The binder covers a mostly helical surface, with neighbouring loops, on a putative ComF operon protein from Carboxydothermus. The sequence shown may be a single domain.

Target: MPVLRNYTEEVVDEILQEILPTQDVCKCERCLLDIKAIALNQLPPKYVVTDKGEVITRLNFTKIADRTEVLTAVLRAIDKVKKNPSH

Starting nanobody: QVQLVESGGGLAKPGGSLRLSCVATGTVRNVLVRGWYRQAPGKDRELVAEIWLRGTIYYADSVKGRFTISRDDAKNAVYLQMSDLKSEDTAVYYCNIILLVFGADGTTHDEYWGQGTRVTVSS

The predicted pose of the binder on its target:
Amino acid sequence: MPVLRNYTEEVVDEILQEILPTQDVCKCERCLLDIKAIALNQLPPKYVVTDKGEVITRLNFTKIADRTEVLTAVLRAIDKVKKNPSH
Amino acid sequence: QVQLVESGGGLAKPGGSLRLSCVATGTVRNVLVRGWYRQAPGKDRELVAEIWLRGTIYYADSVKGRFTISRDDAKNAVYLQMSDLKSEDTAVYYCNIILLVFGADGTTHDEYWGQGTRVTVSS
């Protein structure tokens, strides 16, 4: 069964999991969603169609430049929420 | 500053093994990602393997099951054990690290690359 996916959102989720423990920012549900929204709004989406449950490699999306771009956006989003929490 | 020194490249036969090493020197703090990339003639540079701060490891599909990434945080080193080498593994292999930089105005990052070490797999 085919599903529509956004690779950019998936990469943001992966990077957040690695970075958030290093950051002094509120990690409540609202603040985490706000961080994700701010980061995604600074990044181009990358929609693909896959079968449900299909494992996707990051190589087609996370070439060197794309990984760095996502990392920068996530760090800026965390800083914005750190200065201005949503709760 | 940070310098990355790669070693262990060379000539191998199909089915053979090589072990790449990358040692970081200088002000090496707060390493977020260590990785290996490769570039064959006429192709784009591609990710081979990476290991993240929390221990998450990612491999390219083309090397999964044949290559193993590891690290030694005390030596600021990352390794790539290459087994069952194939001619398509021929490339220049580059070490990469990304550091987090904590500042008063937020966190940024720095990225460093090694000079590359050549791996040639031929019969």
């Amino acid at each position: 069964m085919p599903v529509l996916r956004n690779y950019t959102e998936e990469v943001v989720d992966e990077i957040l999991q690695e970075i958030l423990p290093t950051q002094d920012v509120c990690k409540c549900e609202r603040c985490l969603l706000d961080i994700k929204a701010i980061a995604l709004n600074q990044l181009p989406p990358k929609y693909v169609v896959t079968d449900k449950g299909e494992v996707i490699t990051r190589l087609n999306f996370t070439k060197i430049a794309d990984r760095t771009e996502v990392l920068t956006a996530v760090l800026r989003a965390i800083d914005k929420v750190k200065k201005n929490p949503s709760h | 500053q940070v310098q990355l020194v790669e070693s262990g490249g060379g000539l191998a036969k199909p089915g053979g093994s090589l072990r790449l090493s990358c040692v970081a020197t200088g002000t090496v703090r707060n390493v977020l990602v260590r990785g290996w990339y490769r570039q064959a003639p006429g192709k784009d540079r591609e990710l081979v393997a990476e290991i993240w701060l929390r221990g998450t490891i990612y491999y390219a599909d083309s090397v999964k099951g044949r290559f193993t990434i590891s690290r030694d945080d005390a030596k600021n080193a990352v390794y790539l054990q290459m087994s069952d080498l194939k001619s398509e593994d021929t490339a220049v292999y580059y070490c990469n690290i990304i550091l987090l930089v904590f500042g008063a105005d937020g966190t940024t990052h720095d990225e460093y690359w090694g000079q590359g070490t050549r791996v040639t797999v031929s019969s």

Residues are numbered sequentially along each chain, not by an antibody scheme. On the target, nonpolar Ile15, Ile19, Ile64, Leu71 and Leu75 lie among polar Glu18, Thr22, Gln23 and Arg67. All structures and outcomes here come from computer modelling, and none has been checked by experiment. Each step changes the binder and is compared with the working design, the best so far.

## Step 1: positions 101 and 111

What happens on changing valine 101 to proline and glutamate 111 to glutamine? In CDR3, the valine has no steady contact, and the glutamate grazes target Ile64, Arg67 and Thr68.

Prediction: The pair is expected to hurt badly. The model cannot place the binder reliably, perhaps because proline constrains the loop.

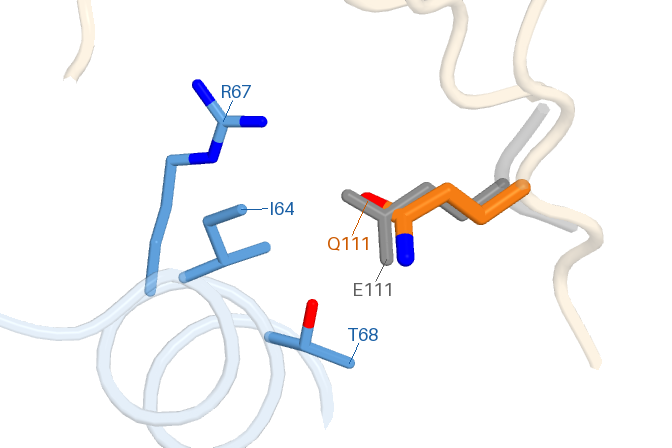
Glutamate 111 to glutamine near target Ile64, Arg67 and Thr68, with the old side chain gray, the new orange and the target blue. These views use one predicted model apiece and draw its polar contacts as dashes; the text counts only contacts that most of the models share.

## Step 2: position 96

Asparagine 96 hydrogen-bonds to target Arg67. How does asparagine 96 to aspartate fare?

Prediction: It is expected to make little difference and is not kept. A salt bridge forms, but burying a charge may cost what it gains.

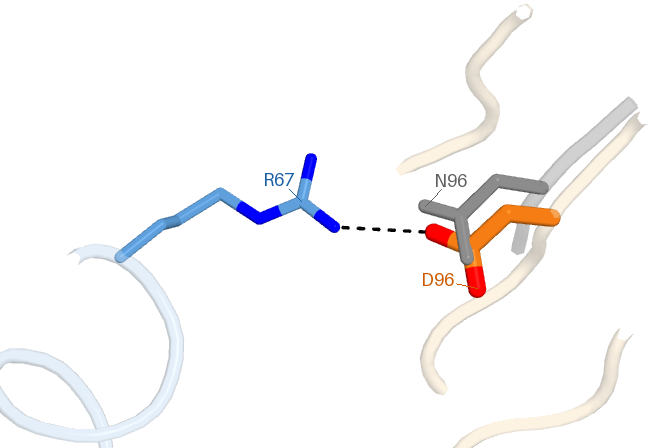
Asparagine 96 to aspartate beside target Arg67.

## Step 3: positions 32 and 102

What about leucine 32 to isoleucine with phenylalanine 102 to tryptophan? The CDR1 leucine rests on target Ile19 and Leu71, the CDR3 phenylalanine on Thr22.

Prediction: Together they are expected to hurt. Both keep their partners, but binder Leu100 loses Thr22, possibly crowded by the larger ring.

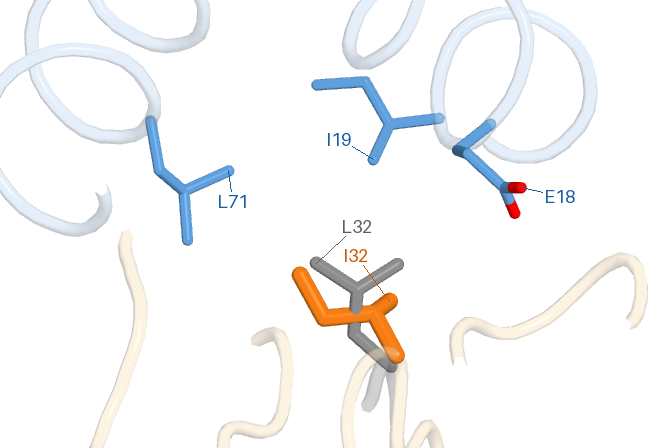
Leucine 32 to isoleucine near target Glu18, Ile19 and Leu71.

## Step 4: position 50

Glutamate 50 in CDR2 forms salt bridges with target Arg58 and Arg67. What does glutamate 50 to tyrosine do?

Prediction: This is expected to hurt. The ring lies against target Phe61 and Arg67, apparently a poor exchange for paired charges.

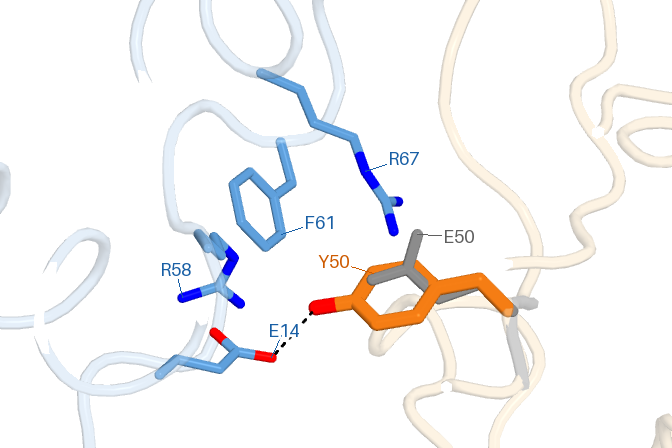
Glutamate 50 to tyrosine among target Glu14, Arg58, Phe61 and Arg67.

## Step 5: positions 33 and 111

How do valine 33 to tyrosine and glutamate 111 to glutamine combine? The CDR1 valine brushes target Arg67; the glutamate skims Ile64, Arg67 and Thr68.

Prediction: They are expected to help, and both enter the working design. Tyr33 packs against target Arg67 and Gln111 against Ile64, plausibly outweighing packing lost elsewhere. Neither earns sole credit, but proline now looks the likelier culprit in step 1.

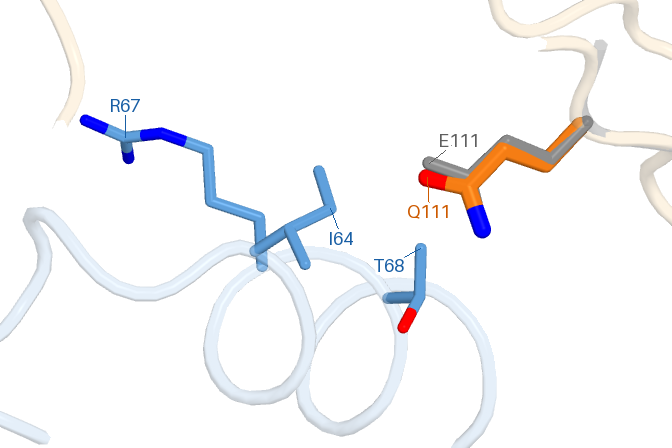
Glutamate 111 to glutamine beside target Ile64, Arg67 and Thr68.

## Step 6: positions 102 and 105

What follows from phenylalanine 102 to tryptophan with aspartate 105 to glycine? The ring meets target Thr22, while the aspartate hardly reaches Asp79 and Lys83.

Prediction: The combination is expected to hurt. Trp102 retains Thr22 and Gly105 grazes Asp79; binder Leu47 loses target Thr62, but no clear cause emerges.

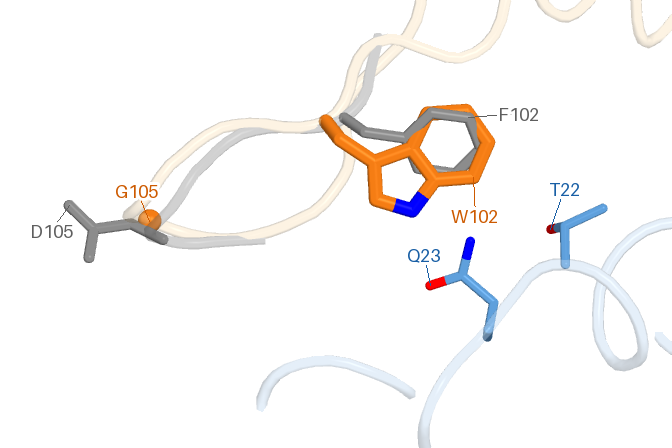
Phenylalanine 102 to tryptophan and aspartate 105 to glycine, with target Thr22 and Gln23.

## Step 7: position 107

Threonine 107 in CDR3 hydrogen-bonds to target Gln23 and leans on Leu75. What comes of threonine 107 to tryptophan?

Prediction: It is expected to hurt severely. Tryptophan touches Gln23 without the hydrogen bond, and binder Leu100 and Phe102 leave target Thr22, suggesting that its bulk displaces the loop.

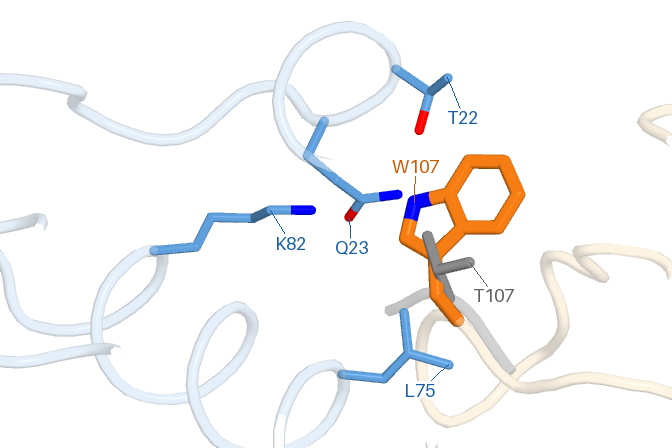
Threonine 107 to tryptophan near target Thr22, Gln23, Leu75 and Lys82.

## Step 8: positions 32 and 108

What about leucine 32 to arginine with threonine 108 to methionine? The leucine covers target Ile19 and Leu71; the threonine just reaches Leu75.

Prediction: These are expected to hurt greatly. No dependable pose remains, possibly because a charge lands on a nonpolar patch.

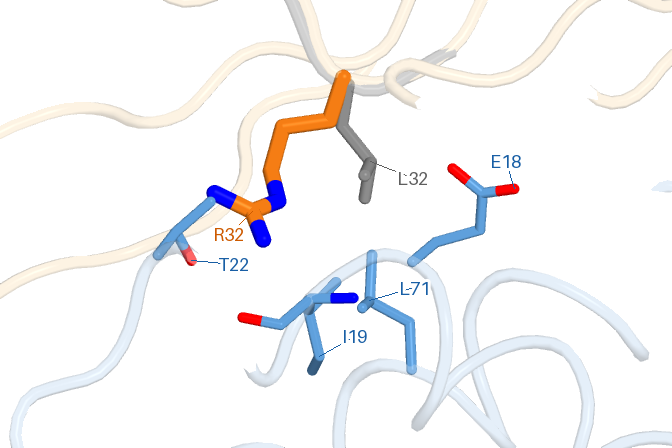
Leucine 32 to arginine, overlaid on the earlier pose, with target Glu18, Ile19, Thr22 and Leu71.

## Step 9: positions 50 and 58

In CDR2, glutamate 50 pairs with target Arg67 and tyrosine 58 brushes Glu14. How do glutamate 50 to leucine and tyrosine 58 to leucine fare?

Prediction: They are expected to hurt badly. Leu50 finds no steady partner, Leu58 only skims the target, and binder Tyr33 leaves Arg67. The missing salt bridge probably matters, as in step 4.

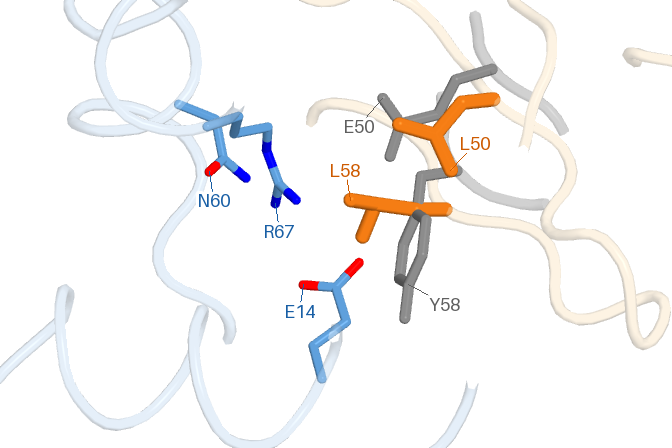
Glutamate 50 to leucine and tyrosine 58 to leucine near target Glu14, Asn60 and Arg67.

## Step 10: positions 99 and 102

What happens with leucine 99 to methionine and phenylalanine 102 to histidine? Only the phenylalanine has a steady partner, target Thr22.

Prediction: The pair is expected to hurt. Neither newcomer holds a contact, and the pose shifts, bringing binder Glu50 near the like-charged target Asp66. Histidine may be too polar here.

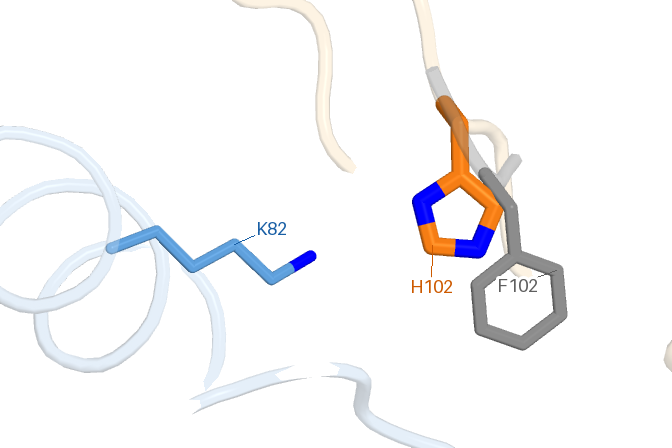
Phenylalanine 102 to histidine, with the old binder overlaid on the new pose and target Lys82 drawn.

## Step 11: positions 56 and 107

Threonine 56 in CDR2 hydrogen-bonds to target Glu18; threonine 107 meets Gln23 and Leu75. What of threonine 56 to arginine with threonine 107 to methionine?

Prediction: This is expected to hurt a great deal. The binder's placement becomes uncertain, perhaps because long side chains cannot reproduce those short hydroxyl contacts.

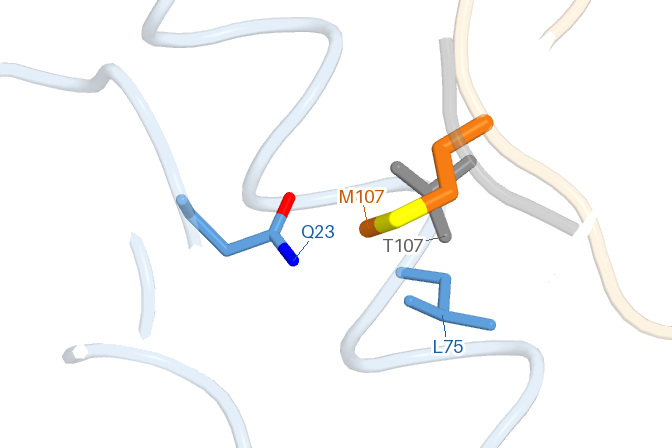
Threonine 107 to methionine beside target Gln23 and Leu75.

## Step 12: positions 54 and 107

How about arginine 54 to leucine with threonine 107 to proline? The CDR2 arginine meets target Glu18 through packing and a backbone hydrogen bond; the threonine engages Gln23 and Leu75.

Prediction: Both together are expected to hurt heavily. No convincing pose appears, and either lost polar side chain could be responsible.

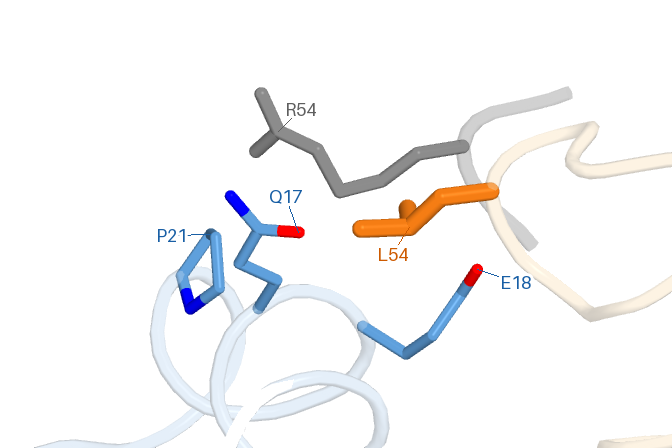
Arginine 54 to leucine near target Gln17, Glu18 and Pro21.

## Step 13: position 107

What does threonine 107 to serine do at that same contact with target Gln23 and Leu75?

Prediction: It is expected to hurt sharply. Serine keeps the hydroxyl yet holds no steady contact. Threonine's methyl probably both packs against Leu75 and orients the hydrogen bond.

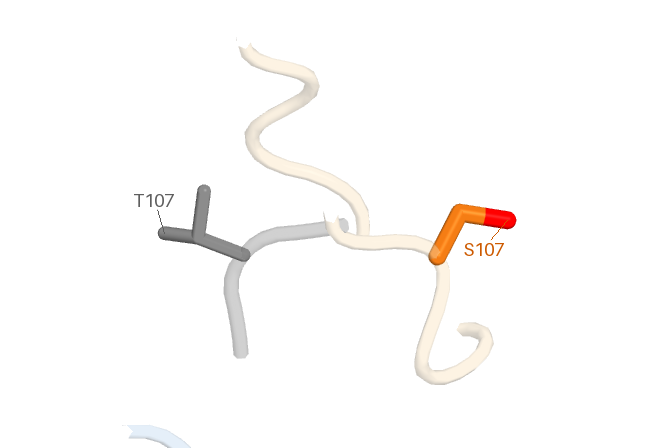
Threonine 107 to serine, with the old binder overlaid on the new pose.

## Step 14: positions 58 and 109

What follows from tyrosine 58 to valine with histidine 109 to tyrosine? The tyrosine grazes target Glu14; the CDR3 histidine lies on Thr68, Leu71 and Leu75 and hydrogen-bonds to Thr72.

Prediction: The pair is expected to help and joins the working design. Val58 meets target Arg58, while Tyr109 keeps Thr68, Leu71 and the Thr72 bond. Either could be improving the fit.

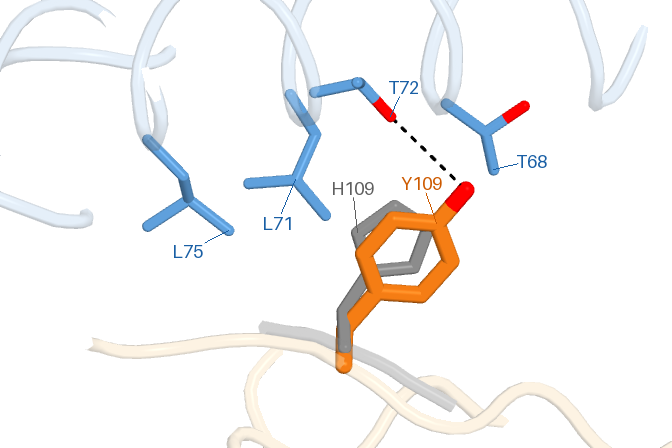
Histidine 109 to tyrosine among target Thr68, Leu71, Thr72 and Leu75.

## Step 15: positions 107 and 109

Threonine 107 meets target Gln23 and Leu75, and tyrosine 109 meets Thr68, Leu71 and Thr72. What about threonine 107 to tryptophan with tyrosine 109 to aspartate?

Prediction: These are expected to hurt severely, leaving no trustworthy pose. Tryptophan was already costly alone, so the aspartate's share is unclear.

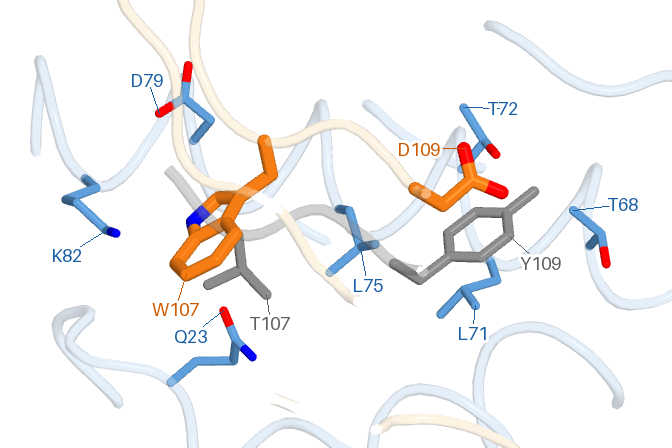
Threonine 107 to tryptophan and tyrosine 109 to aspartate near target Gln23, Thr68, Leu71, Thr72 and Leu75.

## Step 16: positions 56 and 102

How do threonine 56 to glutamate and phenylalanine 102 to tyrosine fare? The threonine hydrogen-bonds to target Glu18, and the ring rests on Thr22.

Prediction: They are expected to hurt. Glu56 pairs with target Arg58 but sits near Glu18, which likely repels it, while Tyr102 only brushes Thr22 and Gln23.

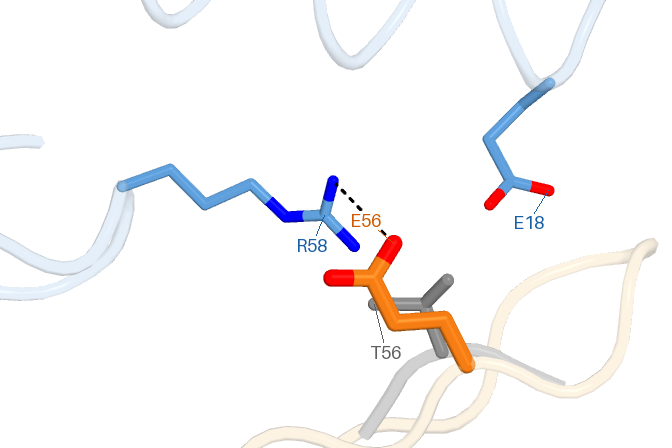
Threonine 56 to glutamate near target Glu18 and Arg58.

## Step 17: positions 32 and 33

Leucine 32 covers target Ile19 and Leu71; tyrosine 33 now touches Ile64 and Arg67, hydrogen-bonding to the latter. What of leucine 32 to glycine with tyrosine 33 to phenylalanine?

Prediction: The combination is expected to hurt. Gly32 has no steady contact, and Phe33 turns to target Leu71, perhaps filling the gap at the expense of Arg67.

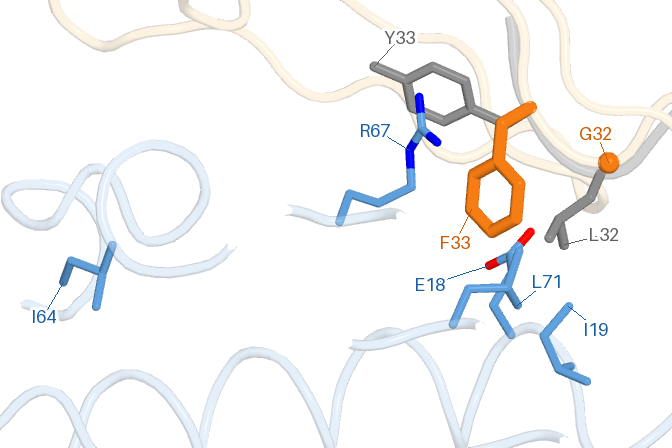
Leucine 32 to glycine and tyrosine 33 to phenylalanine near target Glu18, Ile19, Ile64, Arg67 and Leu71.

## Step 18: position 52

Tryptophan 52 in CDR2 spans target Ile15, Glu18 and Arg67. What does tryptophan 52 to proline do?

Prediction: It is expected to hurt greatly. The model settles on no reliable pose, probably because proline removes a broad packing surface and may distort the backbone.

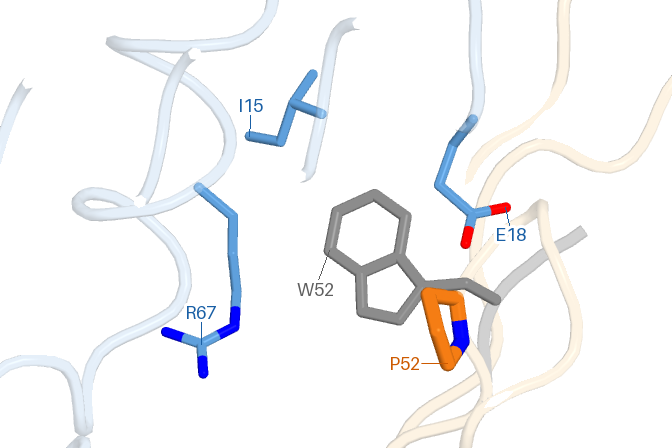
Tryptophan 52 to proline, overlaid on the earlier pose, with target Ile15, Glu18 and Arg67.

## Step 19: position 111

Glutamine 111 now only skims target Ile64 and Thr68. How does glutamine 111 to leucine fare?

Prediction: It is expected to help and is kept. Leucine packs against Ile64, likely a better nonpolar match, although binder Asn96 loses that contact.

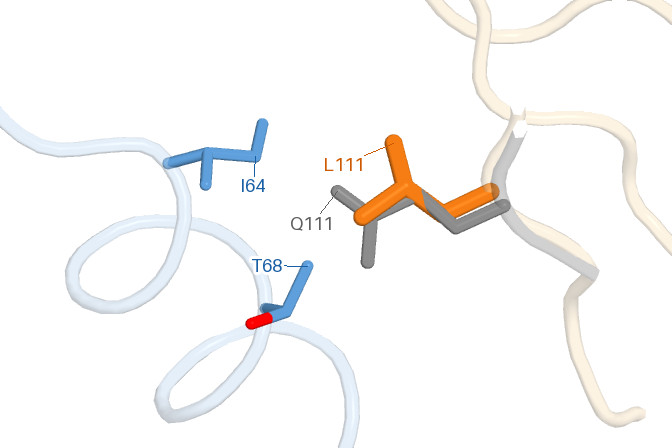
Glutamine 111 to leucine beside target Ile64 and Thr68.

## What the predictions favor

The best design carries Tyr33, Val58, Tyr109 and Leu111. It is predicted to be far better than the start, with a confidently modelled interface.

Final nanobody: QVQLVESGGGLAKPGGSLRLSCVATGTVRNVLYRGWYRQAPGKDRELVAEIWLRGTIVYADSVKGRFTISRDDAKNAVYLQMSDLKSEDTAVYYCNIILLVFGADGTTYDLYWGQGTRVTVSS

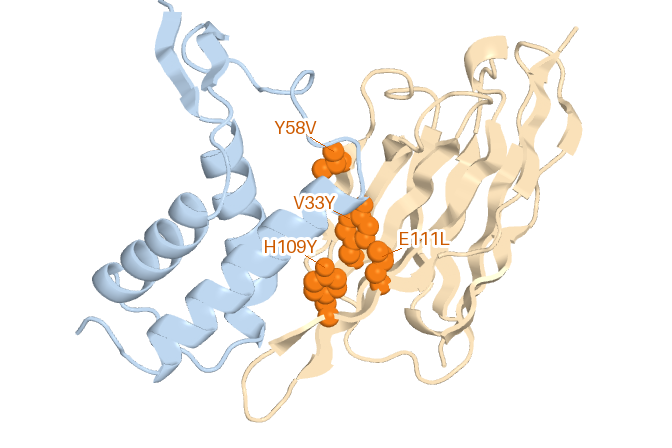
The final complex, with the target pale blue, the binder pale orange and changed side chains as orange spheres.

The predictions favor nonpolar cover for target Ile19, Leu71 and Ile64, supplied by binder Leu32, Tyr109 and Leu111, with Phe102 on target Thr22. Target Arg67 suits an acid at binder position 50, flanked by aromatic Tyr33 and Trp52. Target Glu18 takes hydrogen bonds from binder Thr56 and the neighbouring CDR2 backbone. Binder position 107 appears to need threonine, small and branched, to meet target Gln23 and Leu75 together.

They argue against resizing position 107, removing the charge at 50 or putting proline at 52. Less certainly, since these changes came in pairs, they discourage an acid beside target Glu18, a charge or gap at binder position 32, and other rings at 102.